# Tuning an antibody against a translation initiation factor

A glutamate on one strand of the target, a translation initiation factor, sat in a small nest of hydrogen bonds from the starting antibody's heavy chain. Around it lay nonpolar side chains, exposed backbone and a mix of charged residues. The binder was an Fv, the paired variable domains of a heavy and a light chain.

Target sequence: MKKKLISGFPSDIKESIELIEREAQKIVVTTEKRSYGKTVTLISGIEEEVAKGVLKNLKKKLGCGGTYKNGAIELQGDHRDKIKKILVEEGFKEENIEVE

Starting antibody: VH: EVQLQESGPSLVKPSQTLSLTCSVTGDSVTSRHWSWIRKFPGNKLEYMGYISFTGNTDYHPSLKSRISITRDTSKNQYYLQLNSVTTEDTATYYCARHSLEYWGQGTSVTVSS VL: DIVLTQSPATLSVTPGDSVSLSCRASQSVSSYLHWYQQKSHESPRLLIKYASTLMSGIPSRFSGSGSGTDFTLSINSVETEDFGMYFCQQKKDTIYTFGGGTKLEIK

The two are predicted to dock like this:
């Protein structure tokens, strides 16, 4: 596959993810119990400028609500069984994703 | 490399509060969830609860009335407090990262008069 | 609570034997099931995560299988270093539970 050689900023979300993979060490997927027994899925390790696009895609593919706060993507429900696959499809390297 | 080390008393009297510290190196207490686990005589393991990277907690239902897990981000430590202990709280106590891949060495605590 | 029942409680074998350890859950845990080894005076060591994923540095003679409620840890050709306690642990819930353990001992 031919690489882009144009200088400047990334032209799509995949190029932004490649930049994050170079700089970020680890993406962590975990769950947390919230009020009234509700579970959320938390994804940390993605820079805020890229996380907005990743969040939009996750909400679409998972059919759930979500937001970005406290340095993490937060999704309604327990999505641990699906998150790694979706992130890899986005361009994140599997070895950099830890599901807890 | 992630390392965890428990510290605290080895002997606590009944009705007192057990207080333990976990010192973390190689990772941040604000980047992960952090857990406390104990092993009773007879090799039974019990997950006690966790503190999340956002500071929220959840606890084993049987312990909810007397357990507290807190943290100090400036010291990179998190803590266990267990109130009103009885001899049935005698165990080896472990701190661990939430994935349970990284464990401390464990600290033996005896509850006795 | 999700109860995990391990069998047998004790398994006595000769080095070189192949063995299977069972863990059964009281309700489905999907694939959210981990296996640990604990030797005397040591902390638990994670062997298998998510039912079947072997941890780095764990010998390939260990393998895991199952989903839902029935899980198996297999050891092909047990070595002397493998004797000790084995625990399963579910993480379907945010408050984990452990099985009662299987003691693997030399015959």
């Amino acid at each position: 596959m031919k690489k882009k050689l144009i200088s400047g900023f990334p032209s799509d979300i995949k190029e932004s993810i490649e930049l994050i993979e170079r700089e970020a060490q680890k993406i962590v997927v975990t769950t947390e119990k919230r009020s009234y027994g509700k579970t959320v899925t938390l994804i940390s390790g993605i820079e805020e400028e890229v996380a907005k696009g990743v969040l939009k895609n996750l909400k679409k593919k998972l059919g759930c609500g979500g937001t970005y706060k406290n340095g993490a993507i937060e999704l309604q429900g327990d999505h641990r069984d699906k998150i790694k696959k979706i992130l890899v499809e986005e361009g994140f390297k599997e070895e950099n994703i830890e599901v807890e | 490399e992630v390392q965890l080390q428990e510290s605290g008393p080895s002997l606590v009297k009944p009705s007192q509060t057990l207080s333990l510290t976990c010192s973390v190196t190689g990772d941040s207490v604000t980047s992960r969830h952090w857990s406390w686990i104990r092993k009773f005589p007879g090799n039974k393991l019990e997950y006690m609860g966790y503190i999340s990277f956002t500071g929220n907690t959840d606890y084993h239902p049987s312990l909810k009335s007397r357990i507290s897990i807190t943290r100090d981000t400036s010291k990179n430590q998190y803590y266990l407090q267990l109130n009103s202990v009885t001899t049935e709280d005698t165990a080896t106590y472990y701190c661990a990262r939430h994935s349970l891949e990284y464990w401390g060495q464990g600290t033996s605590v005896t509850v006795s008069s | 609570d999700i109860v995990l029942t391990q069998s047998p409680a004790t398994l006595s074998v000769t080095p070189g034997d192949s063995v299977s350890l069972s863990c059964r859950a009281s309700q489905s845990v999907s694939s959210y099931l981990h296996w640990y080894q604990q030797k005397s005076h040591e902390s638990p060591r994670l062997l298998i995560k998510y039912a079947s994923t072997l941890m780095s540095g764990i010998p390939s003679r260990f393998s895991g299988s199952g989903s839902g409620t029935d899980f198996t840890l297999s050891i092909n050709s047990v070595e002397t270093e493998d004797f000790g306690m084995y625990f399963c642990q579910q993480k379907k819930d945010t408050i984990y539970t452990f099985g009662g353990g299987t003691k693997l001992e030399i015959k």

All structures and binding outcomes here were computed, and none was checked by experiment. Residues are numbered sequentially along each chain, without a standard antibody numbering scheme.

The glutamate was target E32, held by heavy-chain S52, T54 and N56 in CDR-H2. Nearby, heavy-chain F53 lay against target L42 and A72. Heavy-chain arginines paired with target E98 and E100, while the light chain met target R80, D81 and V99. A script chose the substitutions, and each step was built on, and compared with, the best design so far.

Step 1. The heavy-chain T54R variant, modelled with the target, was seemingly a far weaker binder. This CDR-H2 threonine had donated a hydrogen bond to target E32, and with arginine in its place the antibody could not be positioned reliably. Arginine and glutamate look like natural partners, but a long side chain may simply not fit where a short hydroxyl already reaches. T54 stayed.

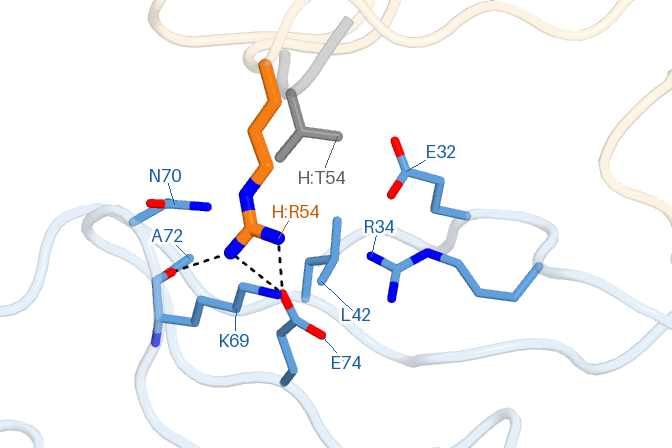
Heavy-chain T54R near target E32, R34 and L42, with the old side chain in gray, the new one in orange and target residues in blue. Here and below, any dashes link polar atoms that lie close in one sampled model; the discussion ignores those that don't recur across predictions.

Step 2. As a result of heavy-chain R97Y, predicted affinity fell sharply. R97, at the base of CDR-H3, had formed a salt bridge with target E98, and the tyrosine variant gave no trustworthy complex. Losing the positive charge was probably costly, all the more because heavy-chain E101 also sat close to target E98, where the arginine may have eased the repulsion. R97 was kept.

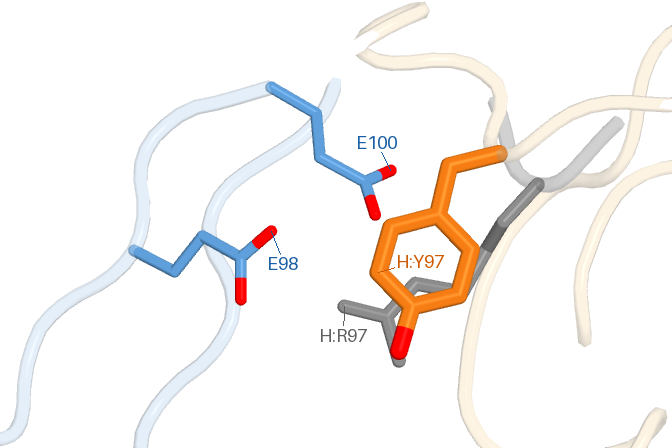
Heavy-chain R97Y with target E98 and E100.

Step 3. Heavy-chain S52T with light-chain Y32E drew a computed call of far worse. S52 in CDR-H2 had nestled against target E32 and hydrogen-bonded to it. Y32 in CDR-L1 had rested on target R80 and bonded to the backbone of D81. The variant had no dependable binding geometry. Threonine's extra methyl might have crowded target E32, or the new glutamate might have been a poor exchange for a ring so near target D81. The blame could not be divided, and both were dropped.

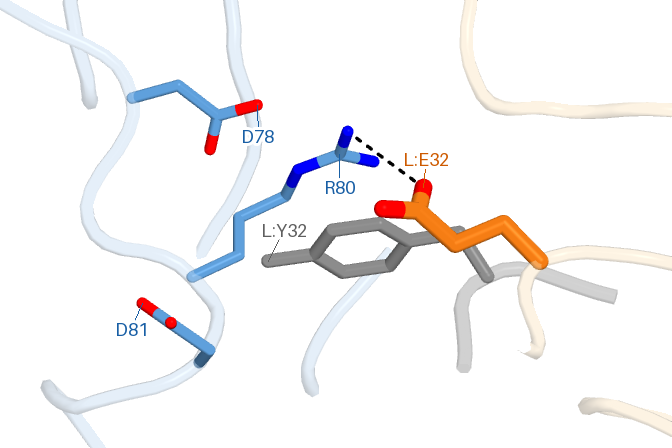
Light-chain Y32E with target D78, R80 and D81.

Step 4. In this binder, heavy-chain N56H did not appreciably alter predicted binding. Like asparagine, histidine lay against target E32 and hydrogen-bonded to it, and its ring also reached target R34. Both side chains carry a nitrogen that can donate to a carboxylate, which probably made them interchangeable at this CDR-H2 position. The added contact brought no clear benefit, so N56 remained.

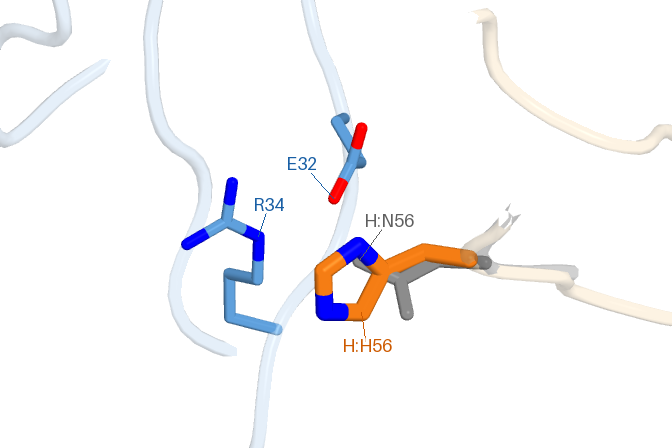
Heavy-chain N56H with target E32 and R34.

Step 5. The predicted binding call for heavy-chain F53V was a loss. Phenylalanine had reached from CDR-H2 to cover target L42 and A72, whereas valine only grazed L42 and S44. Heavy-chain S52 also stopped packing against target E32, and heavy-chain D58 against target K33. Valine is hydrophobic but was apparently too short for this patch, and the rest of the loop seemed to loosen with it. F53 stayed.

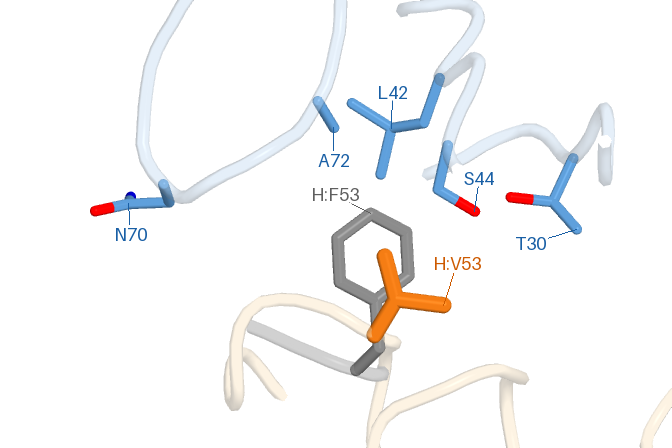
Heavy-chain F53V with target L42, S44 and A72.

Step 6. Heavy-chain S99K rendered the antibody far less potent at binding in the prediction. The small CDR-H3 serine had sat against target E100, and the lysine variant could not be docked with any certainty. A positive charge should suit this acidic corner, so size was the likelier problem: the serine was already touching the target, perhaps leaving no room for more. S99 was retained.

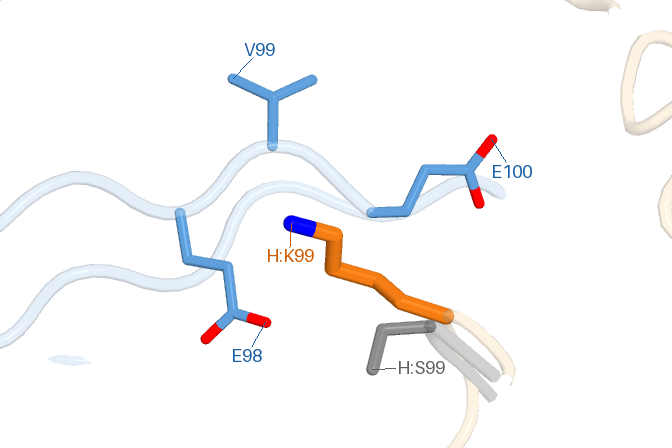
Heavy-chain S99K with target E98, V99 and E100.

Step 7. The light-chain Y50W variant, modelled in the complex, was seemingly a far stronger binder. The CDR-L2 tyrosine had hydrogen-bonded to the backbone of target V99. Tryptophan gave up that bond and instead lay across both V99 and E100, while light-chain K91 lost its bond to the target E100 backbone. Broad contact from the larger ring evidently outweighed those polar losses. This became the best design so far.

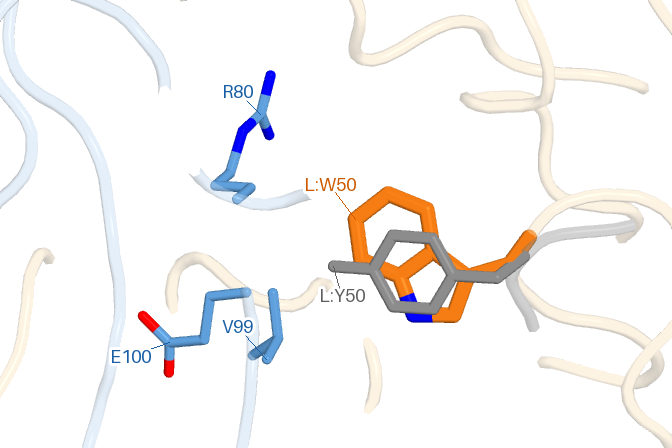
Light-chain Y50W with target R80, V99 and E100.

Step 8. With heavy-chain N56W, computed affinity decreased. Tryptophan leaned on target E32 and R34 and bonded to the backbone of K33, but it lacked asparagine's hydrogen bond to E32. Histidine had kept that bond and held level, which suggests that the bond mattered more here than extra surface. N56 stayed.

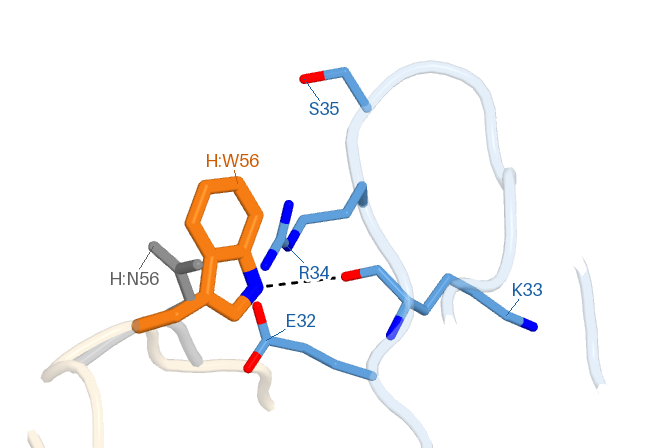
Heavy-chain N56W with target E32, K33 and R34.

Step 9. For heavy-chain S31Y, the modelled call was worse. The CDR-H1 serine had only brushed target S44. Tyrosine lay against target V28, bonded to the backbone of K26 and used its own backbone to bond to S44. Heavy-chain E101 also no longer sat close to the like charge of target E98. All of that looked favorable, so the contacts did not explain the result. The substitution was discarded.

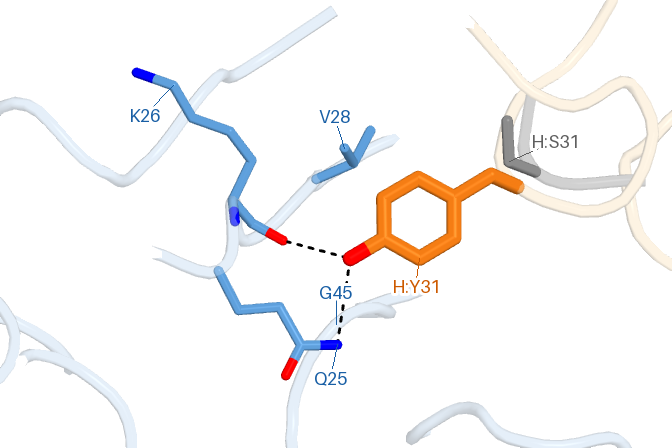
Heavy-chain S31Y with target K26 and V28.

Step 10. In this antibody, light-chain K91R boosted predicted binding. Lysine and arginine at this CDR-L3 position both hydrogen-bonded to target R80 through their own backbone, and both put a positive charge close to it. With the contacts unchanged, the reason for the gain was unclear. R91 joined light-chain W50 in the best design so far.

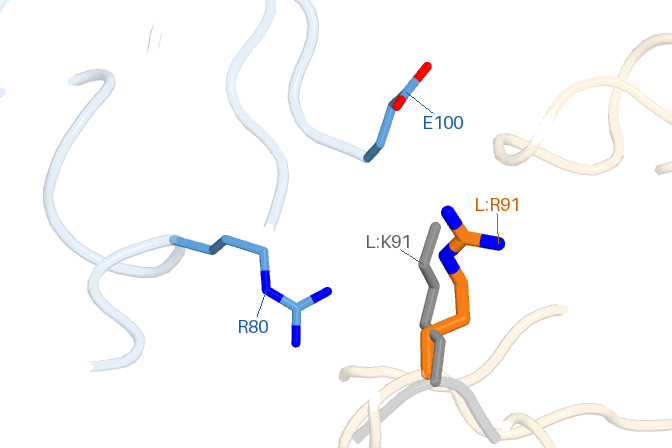
Light-chain K91R with target R80 and E100.

Step 11. The computed binding call for heavy-chain F53L with light-chain M55L was essentially no change. Leucine at heavy-chain 53 kept contact with target L42 but let go of A72. Light-chain position 55, in CDR-L2, had no consistent contact with the target in either form, and light-chain R91 was no longer close to the charge of target R80. Leucine reaches farther than valine and may have covered enough of the patch, though the second substitution blurred the comparison. Neither was adopted.

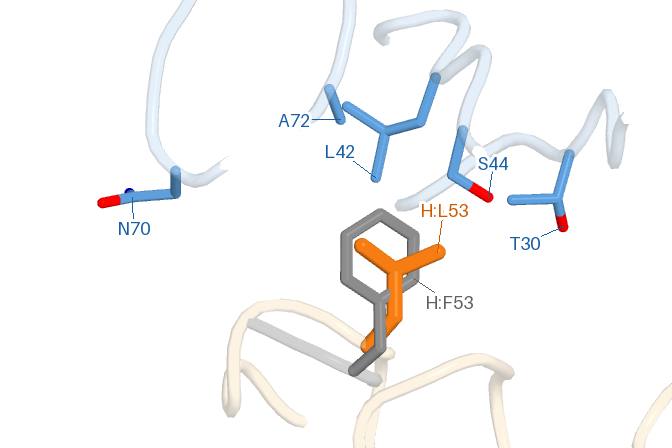
Heavy-chain F53L with target L42, S44 and A72.

Step 12. Heavy-chain L100M with light-chain Y96G made the antibody a more potent binder in the model. These positions, in CDR-H3 and CDR-L3, made no lasting contact with the target before or after. Elsewhere, heavy-chain H98 came to rest against target E100, and the close approach of like charges between light-chain R91 and target R80 disappeared. The pair may have let the loops settle differently, but neither substitution could be credited alone. Both were carried forward.

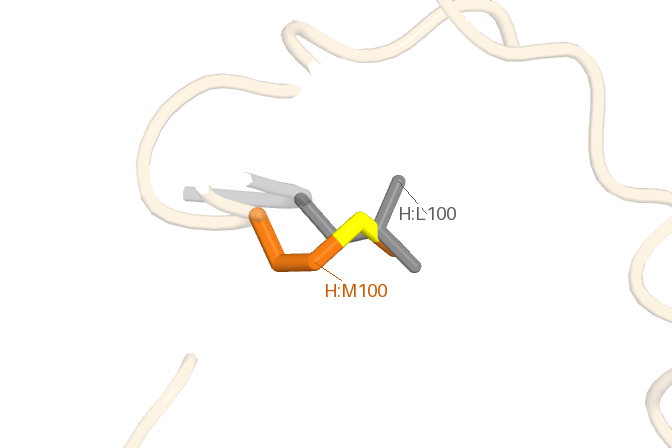
Heavy-chain L100M, with no target residue close enough to be drawn.

Step 13. The light-chain S30G variant, modelled against the target, was seemingly no different as a binder. Neither serine nor glycine at this CDR-L1 position engaged the target consistently, so removing the side chain probably had little to disturb. S30 remained.

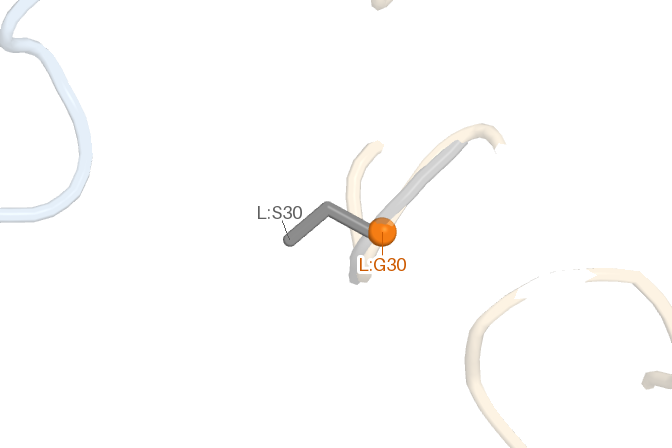
Light-chain S30G, with no target residue near enough to appear.

Step 14. As a result of heavy-chain D58Q, predicted affinity dropped steeply. The CDR-H2 aspartate had lain against target K33. Glutamine kept that contact and added a hydrogen bond to the K33 backbone, but heavy-chain Y50 lost its own bond to that backbone. Heavy-chain T54 also lost its bond to target E32, and heavy-chain H98 left target E100. The longer, neutral side chain may have displaced Y50 while removing a helpful negative charge beside the lysine. D58 was kept.

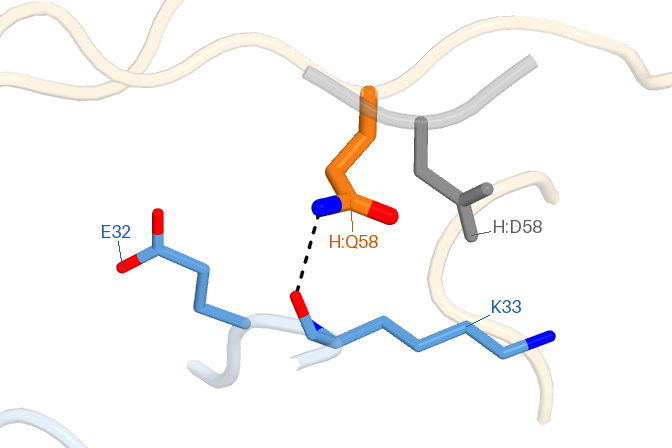
Heavy-chain D58Q with target E32 and K33.

Step 15. Heavy-chain F53L with light-chain I95L earned a predicted call of no real difference. Phenylalanine by now spanned target L42, S44 and A72, while leucine met only L42. Light-chain position 95, in CDR-L3, stayed out of regular contact either way. As in step 11, leucine seemed adequate, although it was again tested with a partner. Neither substitution was kept.

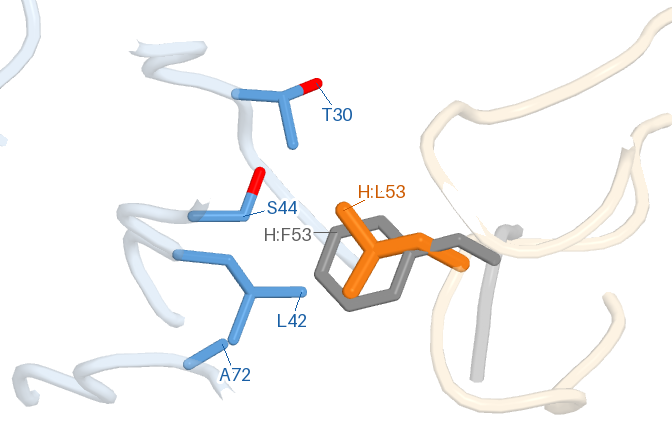
Heavy-chain F53L with target T30, L42, S44 and A72.

The best design overall came from step 12 and carried light-chain Y50W, K91R and Y96G with heavy-chain L100M. It was predicted to bind far better than the starting antibody, with a confidently modelled interface.

Final antibody: VH: EVQLQESGPSLVKPSQTLSLTCSVTGDSVTSRHWSWIRKFPGNKLEYMGYISFTGNTDYHPSLKSRISITRDTSKNQYYLQLNSVTTEDTATYYCARHSMEYWGQGTSVTVSS VL: DIVLTQSPATLSVTPGDSVSLSCRASQSVSSYLHWYQQKSHESPRLLIKWASTLMSGIPSRFSGSGSGTDFTLSINSVETEDFGMYFCQQRKDTIGTFGGGTKLEIK

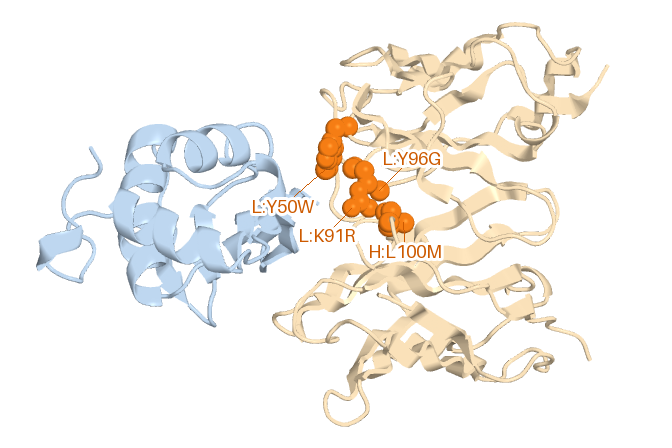
The whole final complex, with the target in pale blue, the antibody in pale orange and side chains that differ from the start as orange spheres.

For this target, the predictions favored compact hydrogen-bond donors around E32: serine at heavy-chain 52, threonine at 54, and asparagine or histidine at 56. The patch around target L42 suited a sizeable hydrophobic residue at heavy-chain 53, with phenylalanine or apparently leucine serving better than valine. Target K33 was best met by heavy-chain D58, with heavy-chain Y50 bonded to its backbone.

At target E98, V99 and E100, the models favored keeping heavy-chain R97 and a small residue at heavy-chain 99, and placing tryptophan at light-chain 50, the largest predicted gain. Heavy-chain R32 and H33 supplied a steady hold on target E98, E100 and T30, though neither was varied. Beside target R80, light-chain Y32 and the backbones of light-chain 91 and 92 carried the contact, with arginine preferred to lysine at 91. Behind the interface, heavy-chain M100 and light-chain G96 were favored as a pair.

The predictions argued against swapping short residues for long basic ones just because a glutamate is near, against tyrosine at heavy-chain 31, and against buying new contacts at the cost of the hydrogen bonds to target E32.